The starting design was a 120-residue nanobody set against a putative transcriptional regulator from Thermoanaerobacteraceae, possibly a single domain of that protein. Every structure and outcome described here was computed, and none was observed in an experiment.

Target sequence: MKNTKRINLIRIRKNNGLKVKDIANLLGISMSHYYKIEEGIRNPNLETSIKLSKILGSTIEELFSIDKLDDSSQKAV

Starting design: QVQLQESGGGLVQAGGSLRLSCAASGSTSNIFRMGWYRQAPGKQRELVAHSNRDGFKMYADSVKGRFTISRDNAKNTVYLQMNSLKPEDTAVYYCNAISKIGSYDREPYWGQGTQVTVSS

Backbone model:
Amino acid sequence: MKNTKRINLIRIRKNNGLKVKDIANLLGISMSHYYKIEEGIRNPNLETSIKLSKILGSTIEELFSIDKLDDSSQKAV
Amino acid sequence: QVQLQESGGGLVQAGGSLRLSCAASGSTSNIFRMGWYRQAPGKQRELVAHSNRDGFKMYADSVKGRFTISRDNAKNTVYLQMNSLKPEDTAVYYCNAISKIGSYDREPYWGQGTQVTVSS
């Protein structure tokens, strides 16, 4: 099972001008823990997801959408 | 274009209090978040507190229970009440504002910084 990097989360964090250190501190988690969330290795719990949505001014769907299947970039049937 | 004007820094003894203010002017209608960062000598800048327009507030663990952020949306002004100050709170404090431009785009703005010095 392949981890899917959370490109939208990363883009929105950078566009907010936030370093990983900053957002991890706000969430009360380690930088390593947060980095694993961005890399798709780890899923945020509900509390962390809600905090991220508020911090970044984005919906949970915008941050964590997985409906795009990058590994199956074949033409749709 | 947003300008941020900070005030309220200074020298205070440990255990004391200070209140910082930051007023935003210019094109302020799209500001969704205002907050405070700090940078101590020889350290990286770190986030202290956020306040969203809707009243959502978040604090770094190191300041919870001691600092309180508040916001006056009509004046586009954010305040940081700092109580029970410690020498490790000594830093330049920067006001920050973020405008939301679209689903993914944000425009950050920064103040000039105000020095807070806590003597033991």
């Amino acid at each position: 099972m392949k981890n899917t990097k959370r490109i939208n989360l990363i883009r929105i964090r950078k566009n907010n001008g936030l370093k990983v250190k900053d957002i991890a501190n706000l969430l009360g988690i380690s930088m390593s823990h947060y980095y694993k969330i961005e890399e798709g290795i780890r899923n945020p719990n509900l509390e962390t997801s809600i905090k991220l949505s508020k911090i970044l001014g984005s919906t949970i769907e915008e941050l964590f959408s997985i409906d795009k299947l990058d590994d199956s970039s074949q033409k749709a049937v | 274009q947003v300008q941020l004007q900070e005030s309220g820094g200074g020298l205070v003894q440990a255990g004391g209090s200070l209140r910082l203010s930051c007023a935003a002017s210019g094109s302020t209608s799209n500001i969704f978040r205002m907050g405070w960062y700090r940078q101590a000598p020889g350290k990286q800048r770190e986030l202290v507190a956020h306040s969203n327009r809707d009243g959502f507030k978040m604090y770094a663990d190191s300041v919870k229970g001691r600092f309180t952020i508040s916001r006056d949306n009509a004046k586009n002004t954010v305040y940081l009440q700092m109580n029970s100050l410690k020498p490790e709170d000594t830093a330049v404090y920067y006001c920050n504002a973020i405008s939301k431009i679209g689903s993914y785009d944000r425009e950050p703005y920064w103040g000039q910084g105000t020095q807070v010095t806590v003597s033991s």

Residues are numbered sequentially along each chain, without an antibody numbering scheme. The binder's CDR3 lay along the target helix bearing N8, R11, I12, N15 and N16, with binder R106 reaching across to hydrogen bond with target L56, G57 and S58. CDR1 sat beside target I55 to G57, and CDR2 covered target L26, K54 and I55. Framework residues Y37 and L47 rested on target L18, D22 and L26. This design was the first incumbent, the best so far, and each variant was built on and compared with the incumbent of its time.

The first variant combined F32M in CDR1 with F56R in CDR2 and was inferior by the score. Binder F32 had packed on target L56 and G57, and binder F56 on target K54, but the variant could not be placed reliably. An arginine beside that lysine may have been repelled, although the two replacements could not be judged separately.

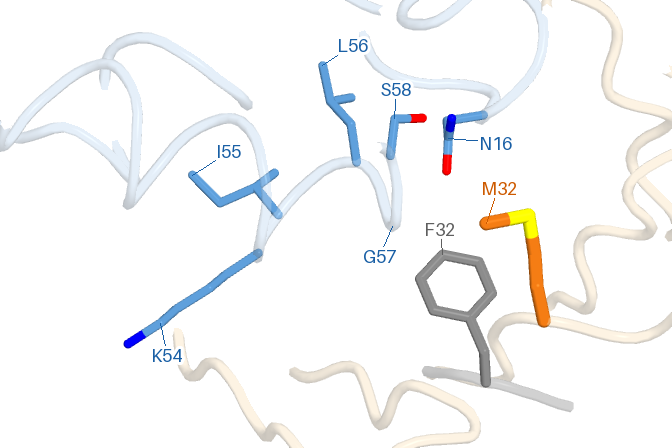
F32M near target I55, L56 and G57, with the old side chain gray, the new one orange and target residues blue. These views use one predicted model apiece and draw its polar contacts as dashes; the text counts only contacts that most of the models share.

M58F in CDR2 left the score about level and was not kept. The methionine had lain on target L26 and I55, whereas the phenylalanine lay on K54 and I55, apparently trading one patch of packing for another of similar worth.

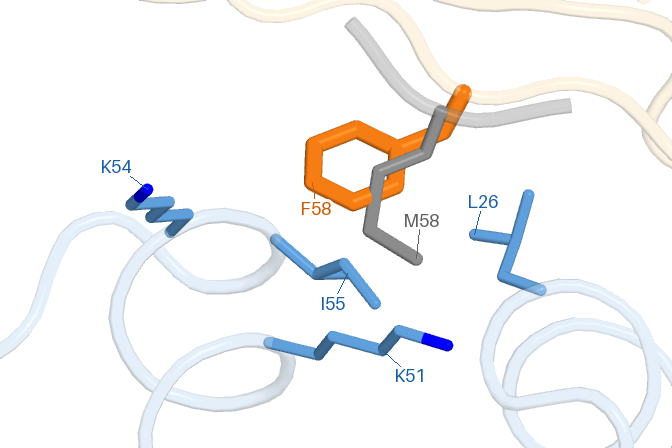
M58F with target L26, K51, K54 and I55.

With R33N in CDR1 and P108R in CDR3, the design was more likely to bind, by the model. Binder R33 had hydrogen bonded to target N16 and the backbone of I55, while the shorter asparagine only grazed I55. Binder P108 had scarcely reached target N15, but the arginine extended over N16 and G17. That added coverage may have outweighed the lost bonds, though this variant alone could not apportion credit. Both replacements entered the incumbent.

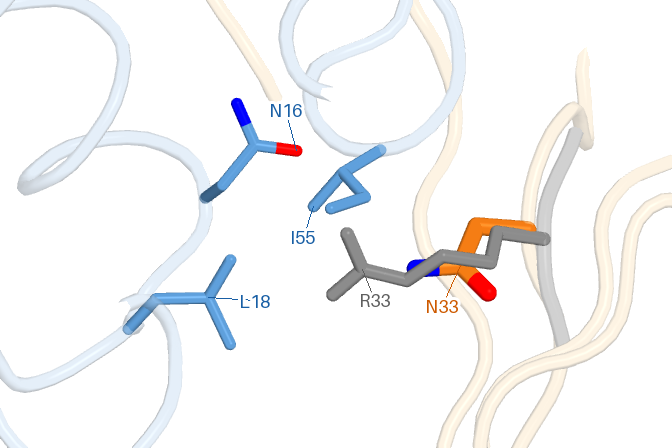
R33N with target N16, L18 and I55.

F32N was superior by the score and was carried forward. The binder's phenylalanine had packed on target L56 and G57, and the asparagine merely brushed G57. Less contact does not explain a gain, but a small polar residue may have sat more easily at this edge than a bulky ring.

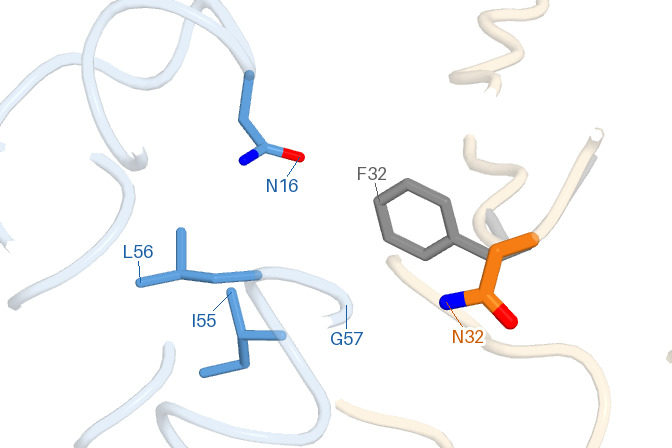
F32N with target N16, I55, L56 and G57.

F56D made the design less likely to bind, by the model. In the incumbent, binder F56 now spread over target K51, K54 and I55. The aspartate packed on K54 and formed a salt bridge with it, but left the other two. An exposed charge pair was probably insufficient return for the ring's broad nonpolar contact.

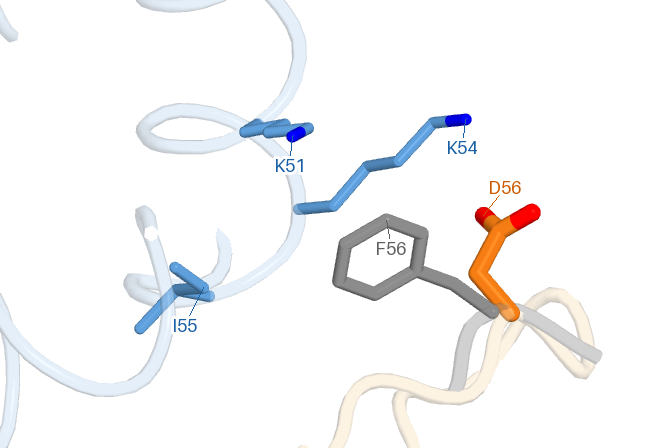
F56D with target K51, K54 and I55.

Pairing F56D with I98V in CDR3 gave a variant inferior by the score. The aspartate again exchanged broad packing for a salt bridge to target K54, while the valine rested on target N16 as the isoleucine had. Since F56D had already lost ground alone, the valine's own effect remained unclear.

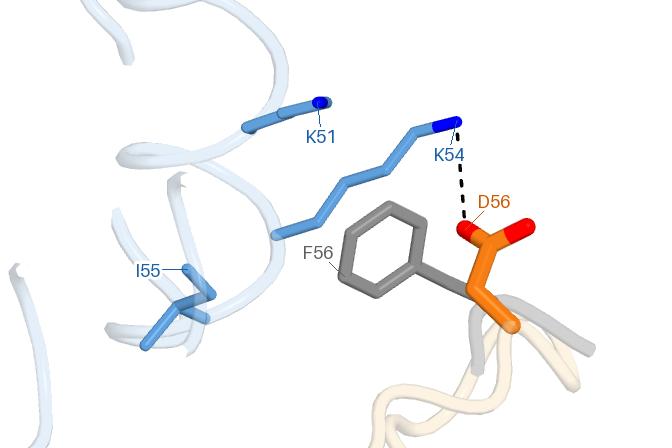
F56D, from the variant also carrying I98V, with target K51, K54 and I55.

For R108A, the model judged binding less likely. The incumbent's arginine hydrogen bonded to the backbone of target N15 and lay across N16 and G17. Alanine made no lasting contact, and binder F56 also lost touch with target K51. This isolated the value of R108, probably its reach and its ability to donate hydrogen bonds where the target helix ends.

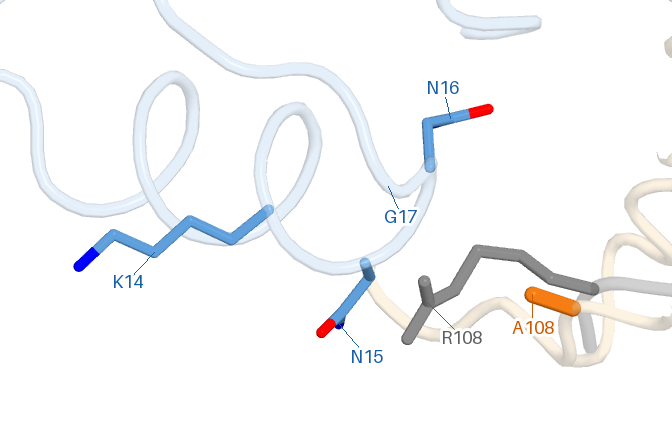
R108A with target K14, N15, N16 and G17.

The CDR3 replacements D105E and R106Q together were far inferior by the score. Binder D105 had formed a salt bridge with target R11. Binder R106 had packed on target N15 and N16 while hydrogen bonding to S58 and the backbone of L56 and G57. No dependable pose emerged for the variant. Glutamine, shorter and with fewer donors, plausibly could not sustain that network, but the longer acid may have contributed too.

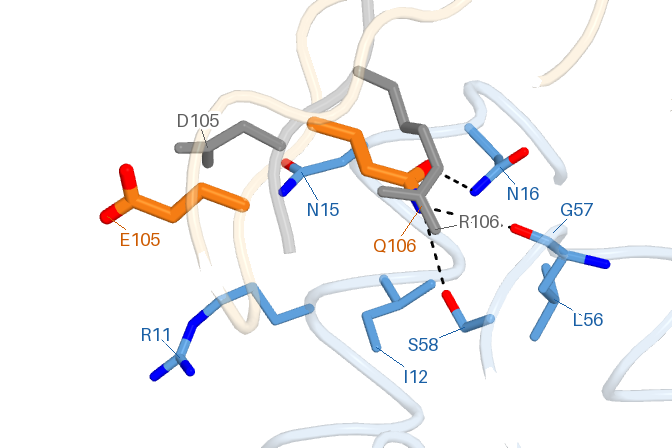
R106Q and D105E with target R11, I12, N15, N16, L56, G57 and S58.

N32Q was about as likely to bind as the incumbent, by the model, and the asparagine stayed. Its faint touch on target G57 gave way to no persistent contact with glutamine, suggesting that this binder position contributed little directly.

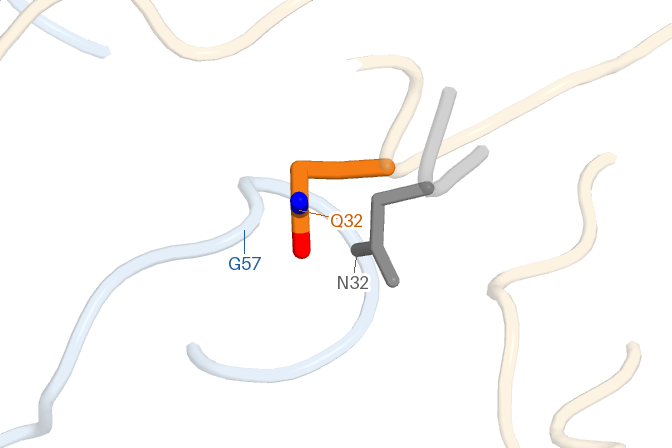
N32Q with target G57.

F56Y proved inferior by the score. The tyrosine kept target K51 and K54 but lost I55, and contacts shifted elsewhere. Binder N33 gained a hydrogen bond to target N16, binder N52 gained one to the backbone of target K54, and binder D54 packed on that lysine. Meanwhile, binder L47 left target D22 and L26, and binder H50 left L26. The added hydroxyl may have favored a pose that sacrificed useful packing for polar contacts.

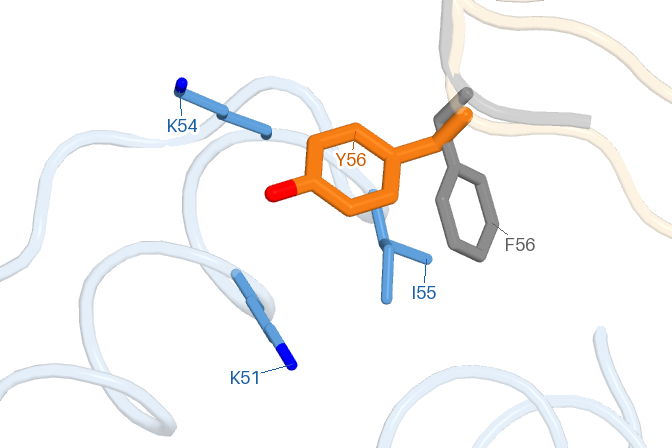
F56Y with target K51, K54 and I55, the old binder laid onto the new pose.

With F56L, binding was less likely, by the model. Leucine retained only target K54 of the residues under the ring, and binder K100 lost its hydrogen bond to the backbone of target G57. Hydrophobicity alone seemed insufficient: like aspartate and tyrosine, leucine failed to keep the contact with target I55.

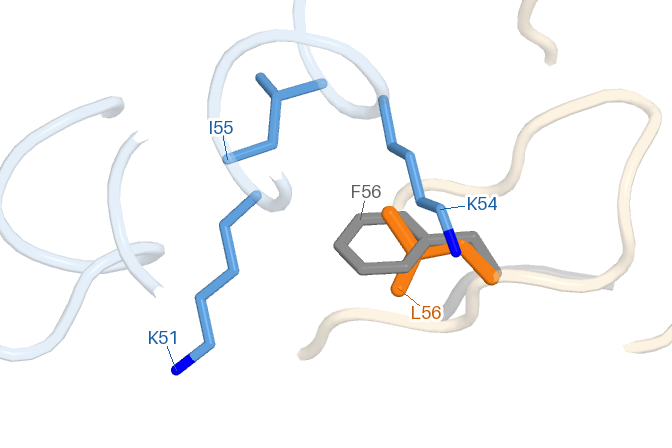
F56L with target K51, K54 and I55.

I98L was far inferior by the score. The binder's isoleucine had packed on target N16, and with leucine the complex had no trustworthy arrangement. That contact hardly explains so large a drop. Moving the side chain's branch point may have disturbed the base of CDR3.

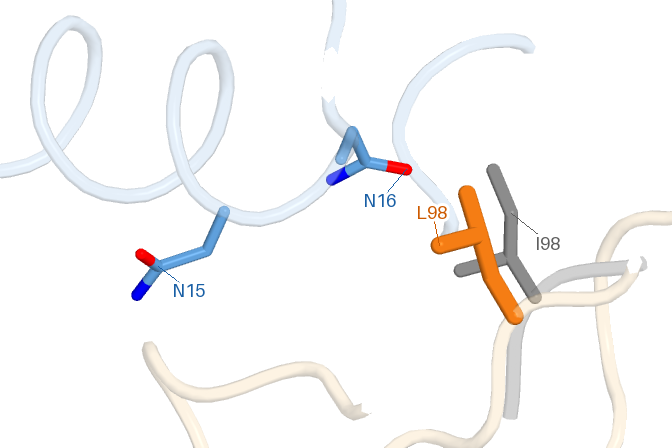
I98L with target N15 and N16.

N33V lowered the likelihood of binding, by the model. In the incumbent, binder N33 had settled into a hydrogen bond with the backbone of target I55. Valine, whose side chain cannot make such a bond, only skimmed that residue, suggesting that the position needed a hydrogen bond donor.

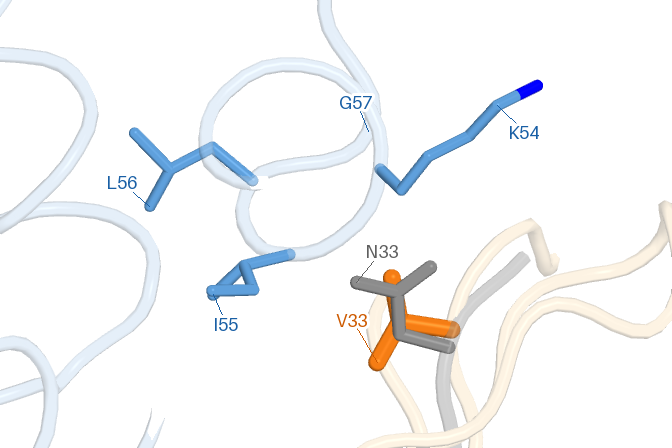
N33V with target K54, I55, L56 and G57.

A variant carrying N33D in CDR1 and N52D in CDR2 was far inferior by the score and yielded no credible pose. Binder N33 had bonded to the backbone of target I55, and binder N52 had lightly touched target K54. Aspartates would put negative charge, with no donor, near the carbonyl oxygens at the end of that helix. This was a plausible cause, though neither replacement was tested alone.

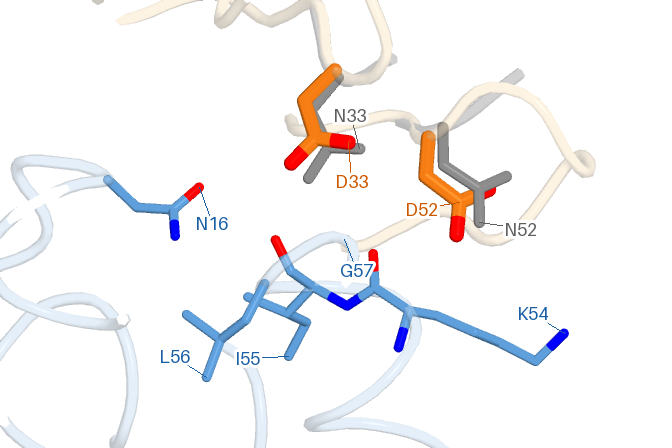
N33D and N52D with target N16, K54, I55, L56 and G57, the variant laid onto the earlier design's pose.

F56D combined with M58F was superior by the score and became the incumbent. Binder D56 again gave up target K51 and I55 and formed a salt bridge with K54. Binder F58, however, covered target L26, K51, K54 and I55, where the methionine had reached only L26 and I55. F56D alone had been inferior, and M58F had been neutral on the starting design. The likely explanation is that the ring at 58 took over the packing, freeing position 56 to pair with the lysine.

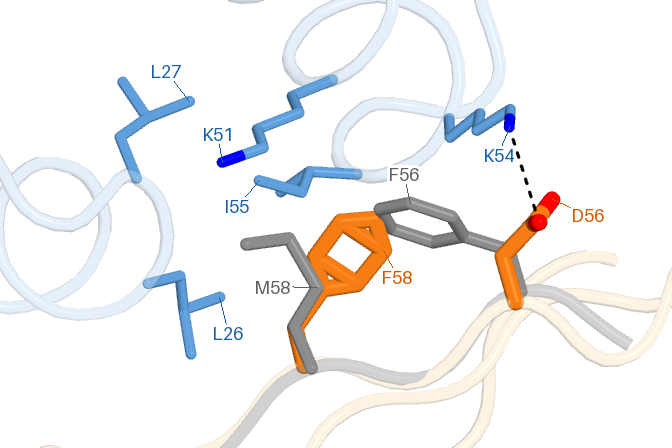
M58F and F56D with target L26, L27, K51, K54 and I55.

D54E in CDR2 made no appreciable difference to the score and was dropped. Binder D54 had formed a salt bridge with target K54 in the starting design, but by now had no stable contact, and the longer glutamate found none either.

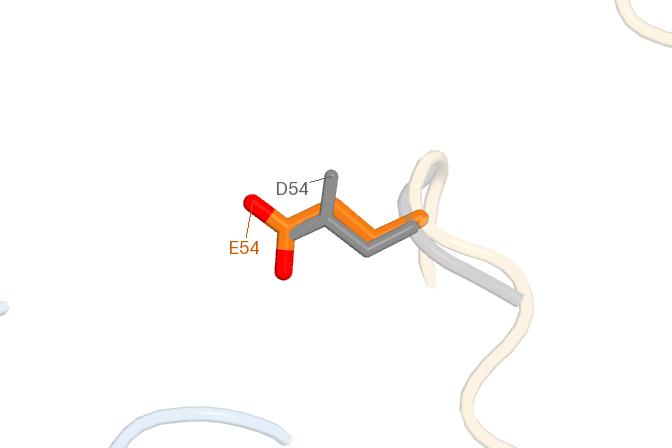
D54E, with no target residue close enough to be drawn.

S103R with E107R, both in CDR3, left the modelled likelihood of binding essentially unchanged, so neither was adopted. Binder S103 had packed on target E62 and hydrogen bonded to it. The arginine kept the packing but exchanged the bond for a salt bridge with target E61, apparently an even trade. Binder position 107 stayed clear of the target with either charge.

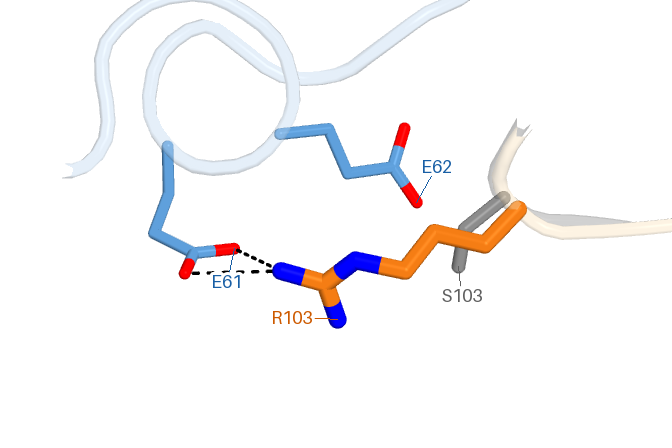
S103R with target E61 and E62.

The best design overall carried F32N, R33N, F56D, M58F and P108R. It was far superior to the start by the score, although its predicted interface was only moderately confident.

Final design: QVQLQESGGGLVQAGGSLRLSCAASGSTSNINNMGWYRQAPGKQRELVAHSNRDGDKFYADSVKGRFTISRDNAKNTVYLQMNSLKPEDTAVYYCNAISKIGSYDRERYWGQGTQVTVSS

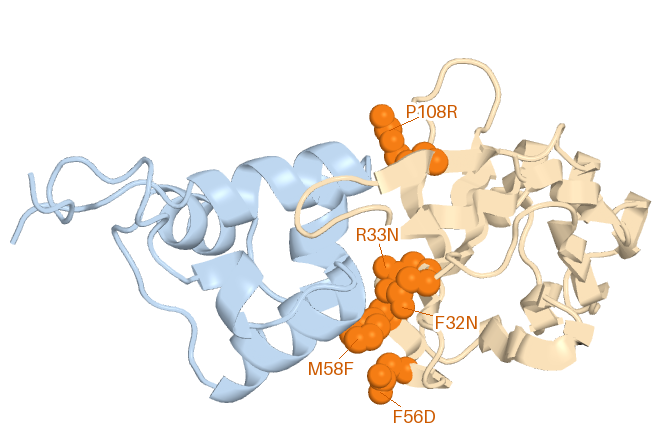
The whole final complex, with the target pale blue, the binder pale orange and side chains that differ from the start as orange spheres.

The predictions favored a binder that gripped two neighboring areas of this target. On the patch formed by target L26, K51, K54 and I55, they preferred phenylalanine at binder 58 with aspartate at 56 pairing with K54, supported by binder L47 and H50 on L26. Around target N15 to G17 and I55 to S58, they preferred hydrogen bond donors able to reach the backbone: arginine at binder 106 and 108, and asparagine at 33. Binder I98 on target N16, Y104 against the N8 to N15 helix, and K100 and S103 at target E62 completed the main contacts.

Binder position 32 did best with a polar amide, while 54, 103 and 107 tolerated the replacements tried. The predictions argued against removing the phenylalanine at 56 without supplying one at 58, and against leucine at 98, valine at 33, alanine at 108, paired acids at 33 and 52, or altering D105 and R106 together.